The target was a DUF261 family protein from Spirochaetales.

Target sequence: MLSKQLIAKRIGASGCYFLSIVYHCEKRTGKQVDIIALYDKALTSGWIESDCFMVKPADMIAYLLGIDAKRVDVRHEDLNYKPKSNEMEITRYENRATGTTYAHFVCTKDGAVIYDPYGASSTVTNGKPVSKRIITIK

Starting minibinder sequence: MKERALELLKKYLGSDGVELEAYSEEEGYYFIAFRFKGKYYFAVIDPNGNVEVFNVHKSFVEALKSSFEVN

Predicted complex (target, then binder):
Amino acid sequence: MLSKQLIAKRIGASGCYFLSIVYHCEKRTGKQVDIIALYDKALTSGWIESDCFMVKPADMIAYLLGIDAKRVDVRHEDLNYKPKSNEMEITRYENRATGTTYAHFVCTKDGAVIYDPYGASSTVTNGKPVSKRIITIK
Amino acid sequence: MKERALELLKKYLGSDGVELEAYSEEEGYYFIAFRFKGKYYFAVIDPNGNVEVFNVHKSFVEALKSSFEVN
């Protein structure tokens, strides 16, 4: 069992996509998610790796929404894609500095950042959007 | 100890303007969620006093309050 302290560090350091998914699910259900408990469940279920790298986003979303995983699709789209009414959007930003690419995920709607898991991130401020992740509930 | 952790954090930041939100410690590490200059952060301080700070959203700090000591 990982300590709650180590879990908090892992989420805070590298959990932006994980937290972006949680944000959309919380908004959809109106229920607050215990992210410490979710991390433990997600890690043991194989939905994420230890650094919150998202392996099975559809399964985690289905769990959070209490629906069949076959109803959830998560896919890569380019910046021009406009989500439908049954879709939620997460945008990947990149900032390239001195041969290093910094990547960050935020929730967006209609071209605006509606939730940044890290509050205010330099990757969003100084970087560029590069792609979208689209969550569709069938 | 919370007082020592805050002392180390304030020294690292060069300021007394730290507002503690949540605190925990484990095995000589300190874990501090705090506000500073209107923004939210999470700090980890190792047993040697080395400080690592992450920018976080208020929602992350609120989520920790179910598990950490609340100030």

All structures and binding effects described here were predicted by computation, and none is an experimental measurement.

The first candidate, E25S/F31W, was predicted to bind worse than the starting design, which served as the initial baseline. Binder Glu25 on strand 1 had only grazed target Gln5, while Phe31 on strand 2 had rested against it. The variant could not be placed reliably on the target. The larger indole may have fitted poorly beside target Gln5, but the two substitutions were not tested separately, and neither was kept.

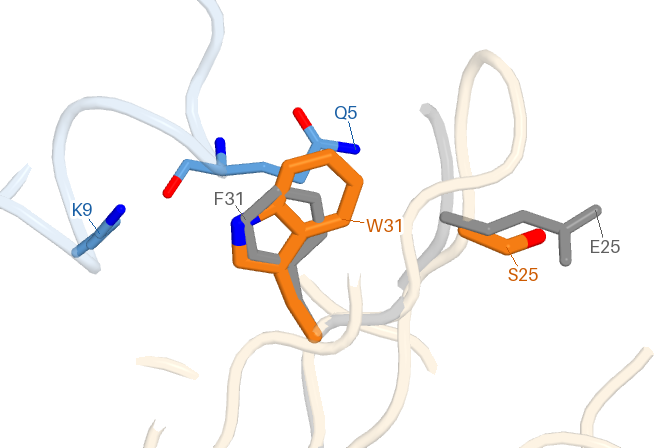
E25S/F31W near target Gln5 and Lys9, with old side chains in gray, new ones in orange and target residues in blue. These views use one predicted model apiece and draw its polar contacts as dashes; the description keeps to bonds found in a majority of the models.

F31N/F60M was also inferior by the score and was discarded. It removed two aromatic rings from the binder: Phe31, beside target Gln5, and Phe60 on helix 2, which had covered target Ala8, Ile11, Gly12 and Ile35. No dependable binding geometry emerged. A small amide and a flexible thioether plausibly covered these surfaces less well, although either could have caused the decline.

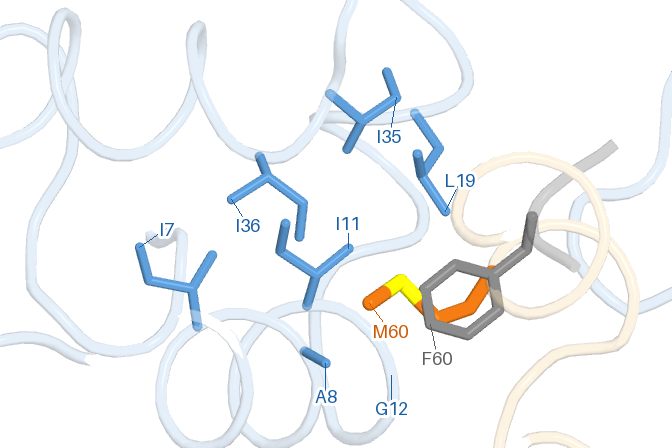
F60M with target residues including Ala8, Ile11, Gly12 and Ile35.

F42S/A63V was expected to be a weaker binder, so the baseline stood. Binder Phe42 on strand 3 had lain against target Ala8 and Lys9, and binder Ala63 on helix 2 against target Ile35. Serine offers little nonpolar surface, and β-branched valine suits a helix less well than alanine. Either could have mattered, but the modelled complex was too uncertain to show the new contacts.

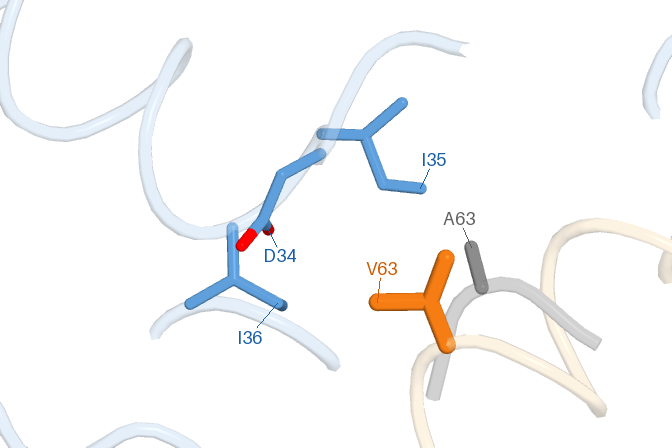
A63V beside target Asp34, Ile35 and Ile36.

The single substitution N55I was predicted to be damaging and was not retained. Binder Asn55 on strand 4 had made only marginal contact with target Tyr118 and Ala120, yet its replacement left the binder without a reliable placement. This suggested that a branched, nonpolar side chain was ill suited to the position, though such faint contacts did not explain why.

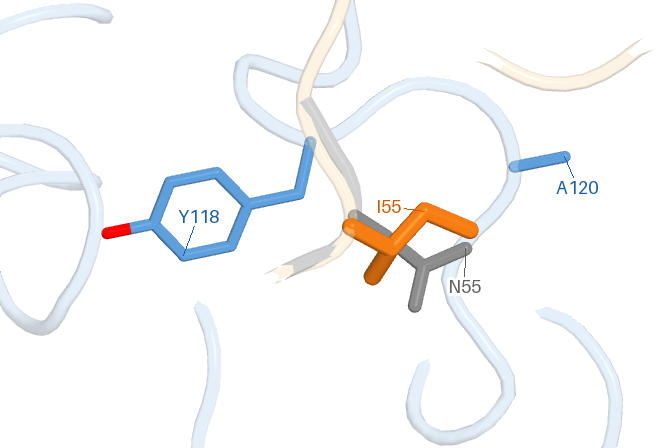
N55I with target Tyr118 and Ala120.

F54Y was predicted to be tolerated, performing about as well as the baseline. Binder Phe54 on strand 4 had spanned target Lys9, Gly12 and Ala13, whereas tyrosine kept only the contact with Ala13. The preserved aromatic ring may have been enough despite the narrower footprint. The added hydroxyl brought no evident benefit, and phenylalanine stayed.

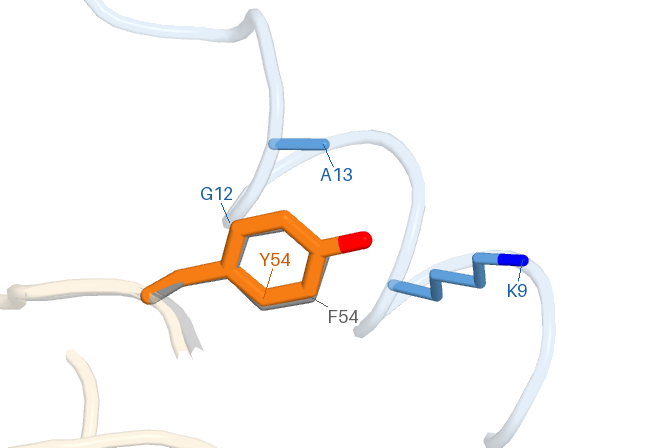
F54Y alongside target Lys9, Gly12 and Ala13.

Predicted binding was weaker for F42V/F54I, which was set aside. Between them, the two binder phenylalanines had covered Ala8, Lys9, Gly12 and Ala13 along a target helix. Alanine and glycine leave a shallow surface that the shorter valine and isoleucine may have struggled to reach. With the variant's placement unresolved, the loss could not be assigned to either site.

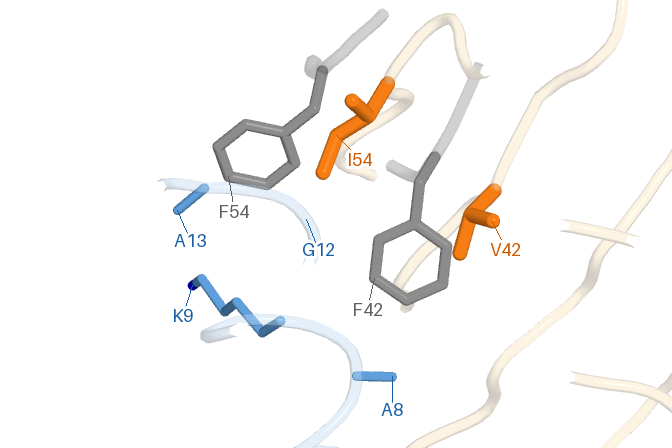
F42V/F54I with target Ala8, Lys9, Gly12 and Ala13.

H57Y was predicted to bind worse, and histidine was kept. From a binder loop, His57 had nestled against target Tyr115, Pro117 and Gly119 and formed a backbone-to-backbone hydrogen bond with Pro117. The tyrosine variant gave no trustworthy complex. Its longer side chain may have been hard to accommodate where the two backbones approached so closely.

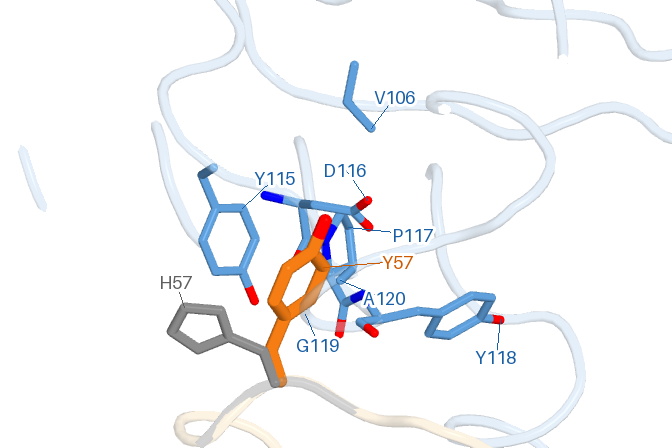
H57Y superimposed on the earlier design's pose, with target residues including Tyr115, Pro117 and Gly119.

F42L/S67H was expected to be a far stronger binder and became the baseline. On binder helix 2, Ser67 had contacted target Lys4 and hydrogen-bonded to it through the backbone. His67 preserved both interactions, reached target Ile36 and added a hydrogen bond to target Asp34. Binder Leu42, in contrast, only brushed target Ala8 and Lys9, where phenylalanine had sat firmly. Elsewhere, binder Leu64 gained contacts with target Ala8 and Ile36, and binder Ser59 lost its hydrogen bond to target Tyr115. An imidazole offers both a flat face and a hydrogen-bond donor, a plausible match for neighbouring isoleucine and aspartate, but neither substitution was isolated as the source of the gain.

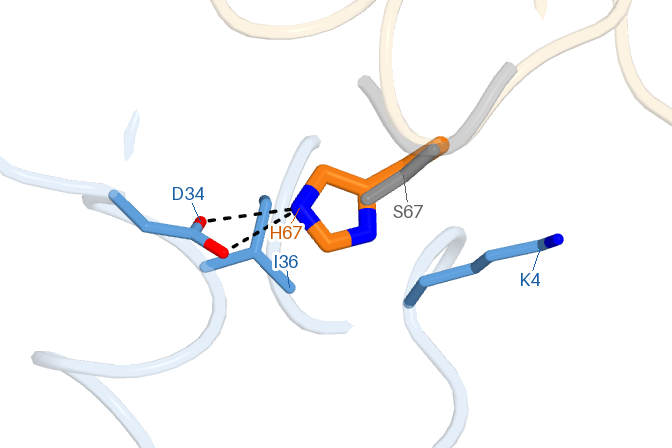
S67H with target Lys4, Asp34 and Ile36.

N55D was predicted to be advantageous and was carried forward. Binder Asn55 had been only loosely associated with target Gly12, Tyr118 and Ala120, whereas Asp55 settled against Tyr118. Aspartate is nearly the same size as asparagine, so the benefit may have come from better seating of a short polar group beside the ring. No salt bridge appeared for the new charge.

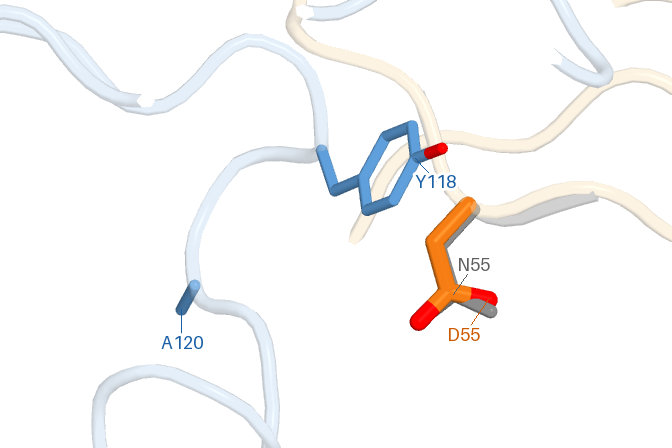
N55D next to target Tyr118 and Ala120.

With E52W, predicted binding was far weaker, and the substitution was rejected. Binder Glu52 on strand 4 had formed a salt bridge with target Lys9. Tryptophan found no consistent partner on the target, and binder Phe54 also lost its contact with that lysine. The carboxylate probably supplied a favourable charge pairing and may also have held the lysine in position, roles that a neutral indole could not readily fill.

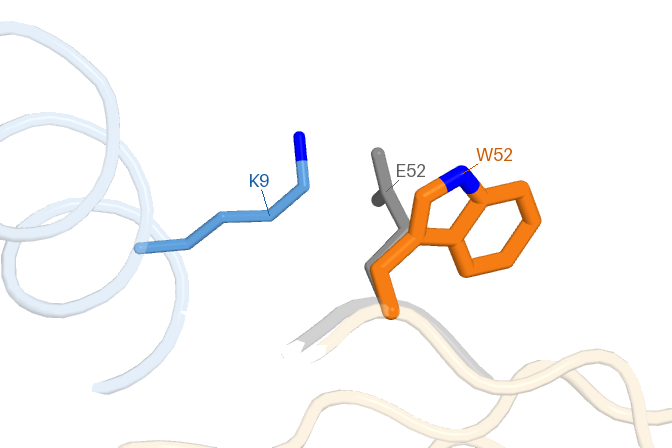
E52W and target Lys9.

D55S was about level with the baseline by the score, so aspartate remained. Binder Ser55 maintained the contact with target Tyr118, although binder Ser24 lost its packing against target Gln5. Because neutral serine did as well as aspartate, a negative charge seemed unnecessary here. A compact polar residue that actually met the tyrosine appeared sufficient.

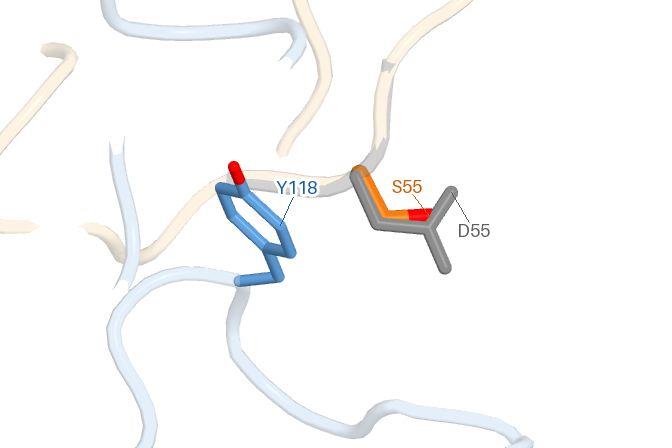
D55S beside target Tyr118.

F68R was predicted to be severely damaging and was dropped. Binder Phe68, in the loop after helix 2, had lain across target Lys4, Gln5 and Ala8. The arginine variant could not be positioned with any certainty. It exchanged a nonpolar ring for a flexible, positively charged side chain near a target lysine, so both lost packing and charge repulsion were plausible causes.

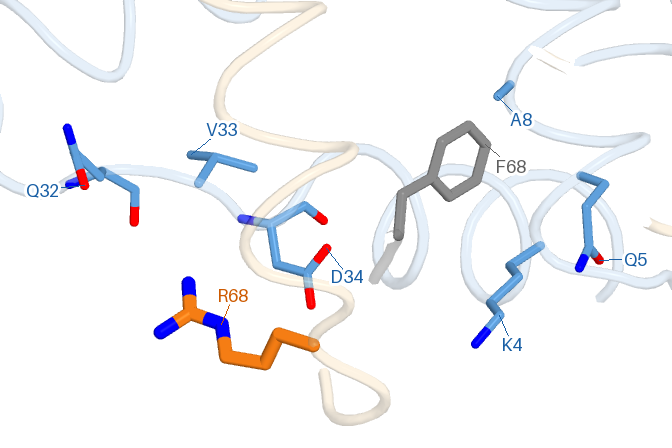
F68R overlaid on the earlier design's pose, with target residues including Lys4, Gln5 and Ala8.

The candidate F54L/D55E was far inferior by the score, leaving the baseline unchanged. Binder Leu54 still met target Gly12 and Ala13 but no longer reached Lys9. Binder Glu55 traded the contact with target Tyr118 for a hydrogen bond to the backbone of target Ala120. Tyrosine at position 54 had earlier given up the lysine contact without penalty, so that loss alone was an unlikely explanation. Removal of the aromatic ring, lengthening of the acidic side chain, or both may have been responsible.

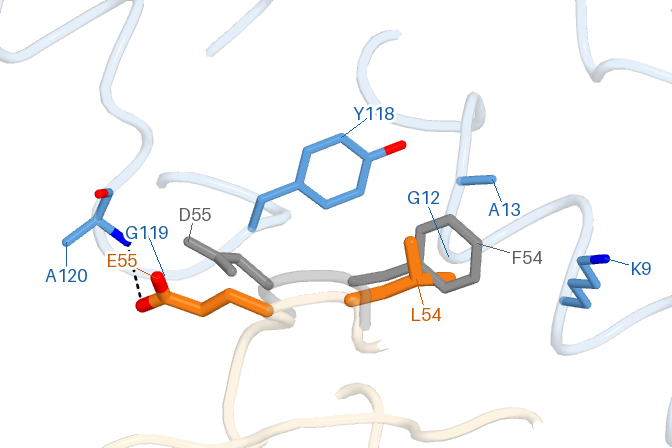
F54L/D55E with target residues including Lys9, Gly12, Ala13, Tyr118 and Ala120.

A63S/F68M was predicted to bind much worse and was not adopted. Binder Ala63 had contacted target Ile35, and binder Phe68 had covered target Lys4, Gln5 and Ala8. The new complex was too poorly defined for comparison. A second large loss on replacing Phe68 was consistent with a need for its ring, although serine at position 63 could also have contributed.

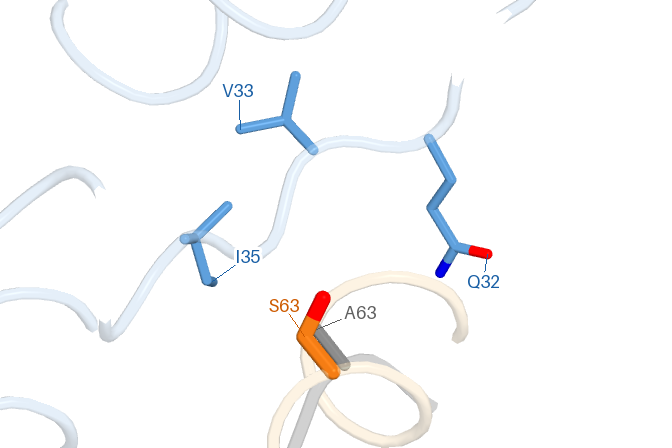
A63S near target Gln32, Val33 and Ile35.

Predicted binding was stronger with A63N, which joined the baseline. Binder Asn63 kept alanine's contact with target Ile35 and added hydrogen bonds to the backbone of target Val33 and Ile35. Its amide apparently had the reach and polarity to engage this exposed main chain. Valine lacks such a group and serine is shorter, which fitted their poorer results, though each had been tested only alongside another substitution.

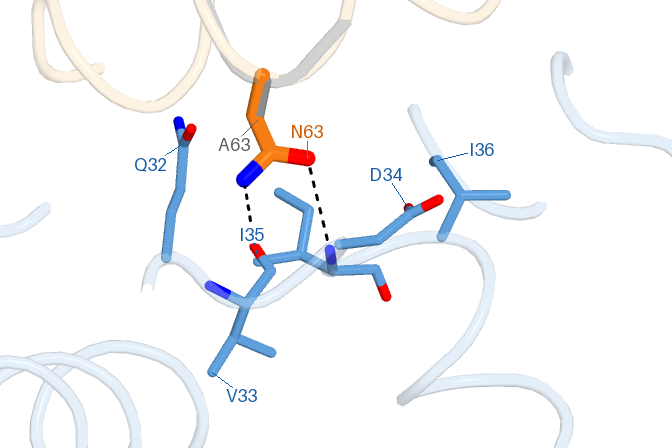
A63N with target residues Gln32 through Ile36.

E26L/K39R was superior by the score, and both substitutions were retained. On binder strand 1, Leu26 gave up glutamate's hydrogen bond to target Ser3 but stayed against target Gln5. On strand 3, binder Lys39 had scarcely reached target Ala120, whereas Arg39 lay against it and hydrogen-bonded to its backbone. A guanidinium group is well suited to donating hydrogen bonds to main-chain carbonyls, which offered one explanation, but the leucine's share of the gain remained unknown.

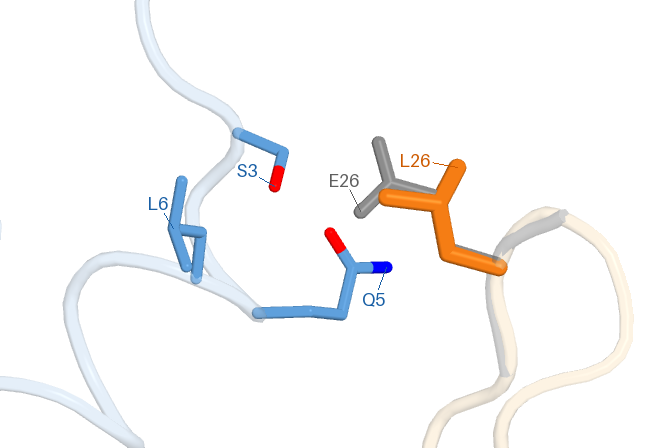
E26L beside target Ser3, Gln5 and Leu6.

H57P was expected to be a far weaker binder and was discarded. Binder Pro57 touched target Leu19, Tyr115 and Pro117, but lost histidine's contact with target Gly119 and the backbone hydrogen bond with Pro117. Binder Phe60 also lost its packing against target Gly12, as did binder His67 against target Asp34. A new hydrogen bond from binder Arg39 to the backbone of target Tyr118 did not compensate. Proline lacks a backbone NH and restricts loop geometry, which probably disrupted the pairing. Together with the tyrosine result, this suggested that both side-chain fit and backbone bonding mattered here.

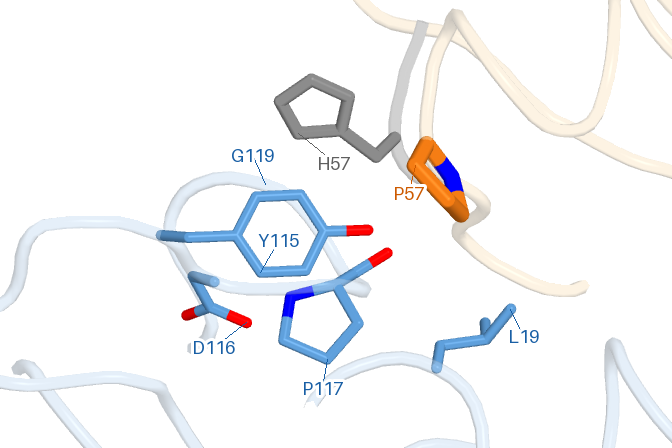
H57P with target Leu19, Tyr115, Asp116, Pro117 and Gly119.

The best design overall carried E26L/K39R/F42L/N55D/A63N/S67H. It was predicted to bind far better than the starting design, and its interface was modelled with confidence.

Final sequence: MKERALELLKKYLGSDGVELEAYSELEGYYFIAFRFKGRYYLAVIDPNGNVEVFDVHKSFVENLKSHFEVN

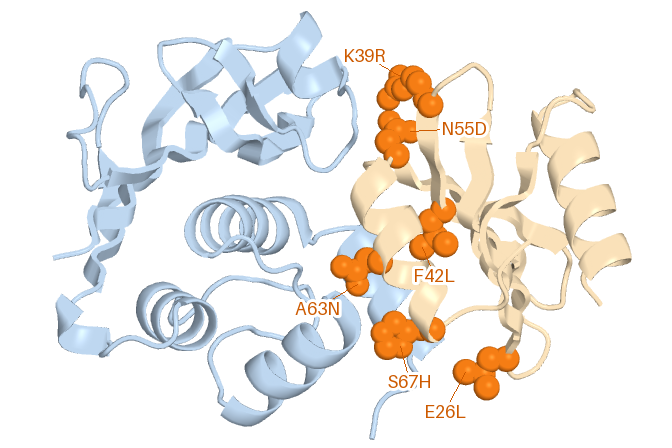
The whole final complex, with the target in pale blue, the binder in pale orange and side chains that differ from the start as orange spheres.

Overall, the predictions favoured a binder that covered the target helix from Lys4 to Ala13 with aromatic and other nonpolar side chains. Binder Phe31, Phe54, Phe60 and Phe68 supplied the rings, supported by Leu26, Leu42, Val44 and Leu64, while Ser24 hydrogen-bonded to target Gln5. The evidence was most direct for Phe68, since the other rings were removed only in paired substitutions. Tyrosine was tolerated at position 54, and position 42 did not need a ring when accompanied by His67. The predictions also favoured keeping an acidic side chain at binder position 52, opposite target Lys9, and histidine at position 57, with its backbone paired to target Pro117.

Around this core, the favoured designs placed polar side chains within reach of specific partners: binder His67 at target Asp34 and Ile36, binder Asn63 at the backbone of target Val33 and Ile35, and binder Arg39 at the backbone of target Ala120. Of these three, only Asn63 was tested alone. Binder position 55 did best with a short polar residue, aspartate or serine, against target Tyr118. The predictions argued against breaking the salt bridge from position 52, placing isoleucine at 55, tyrosine or proline at 57, or arginine at 68, and, less certainly, against exchanging the retained aromatic rings for smaller or more flexible side chains.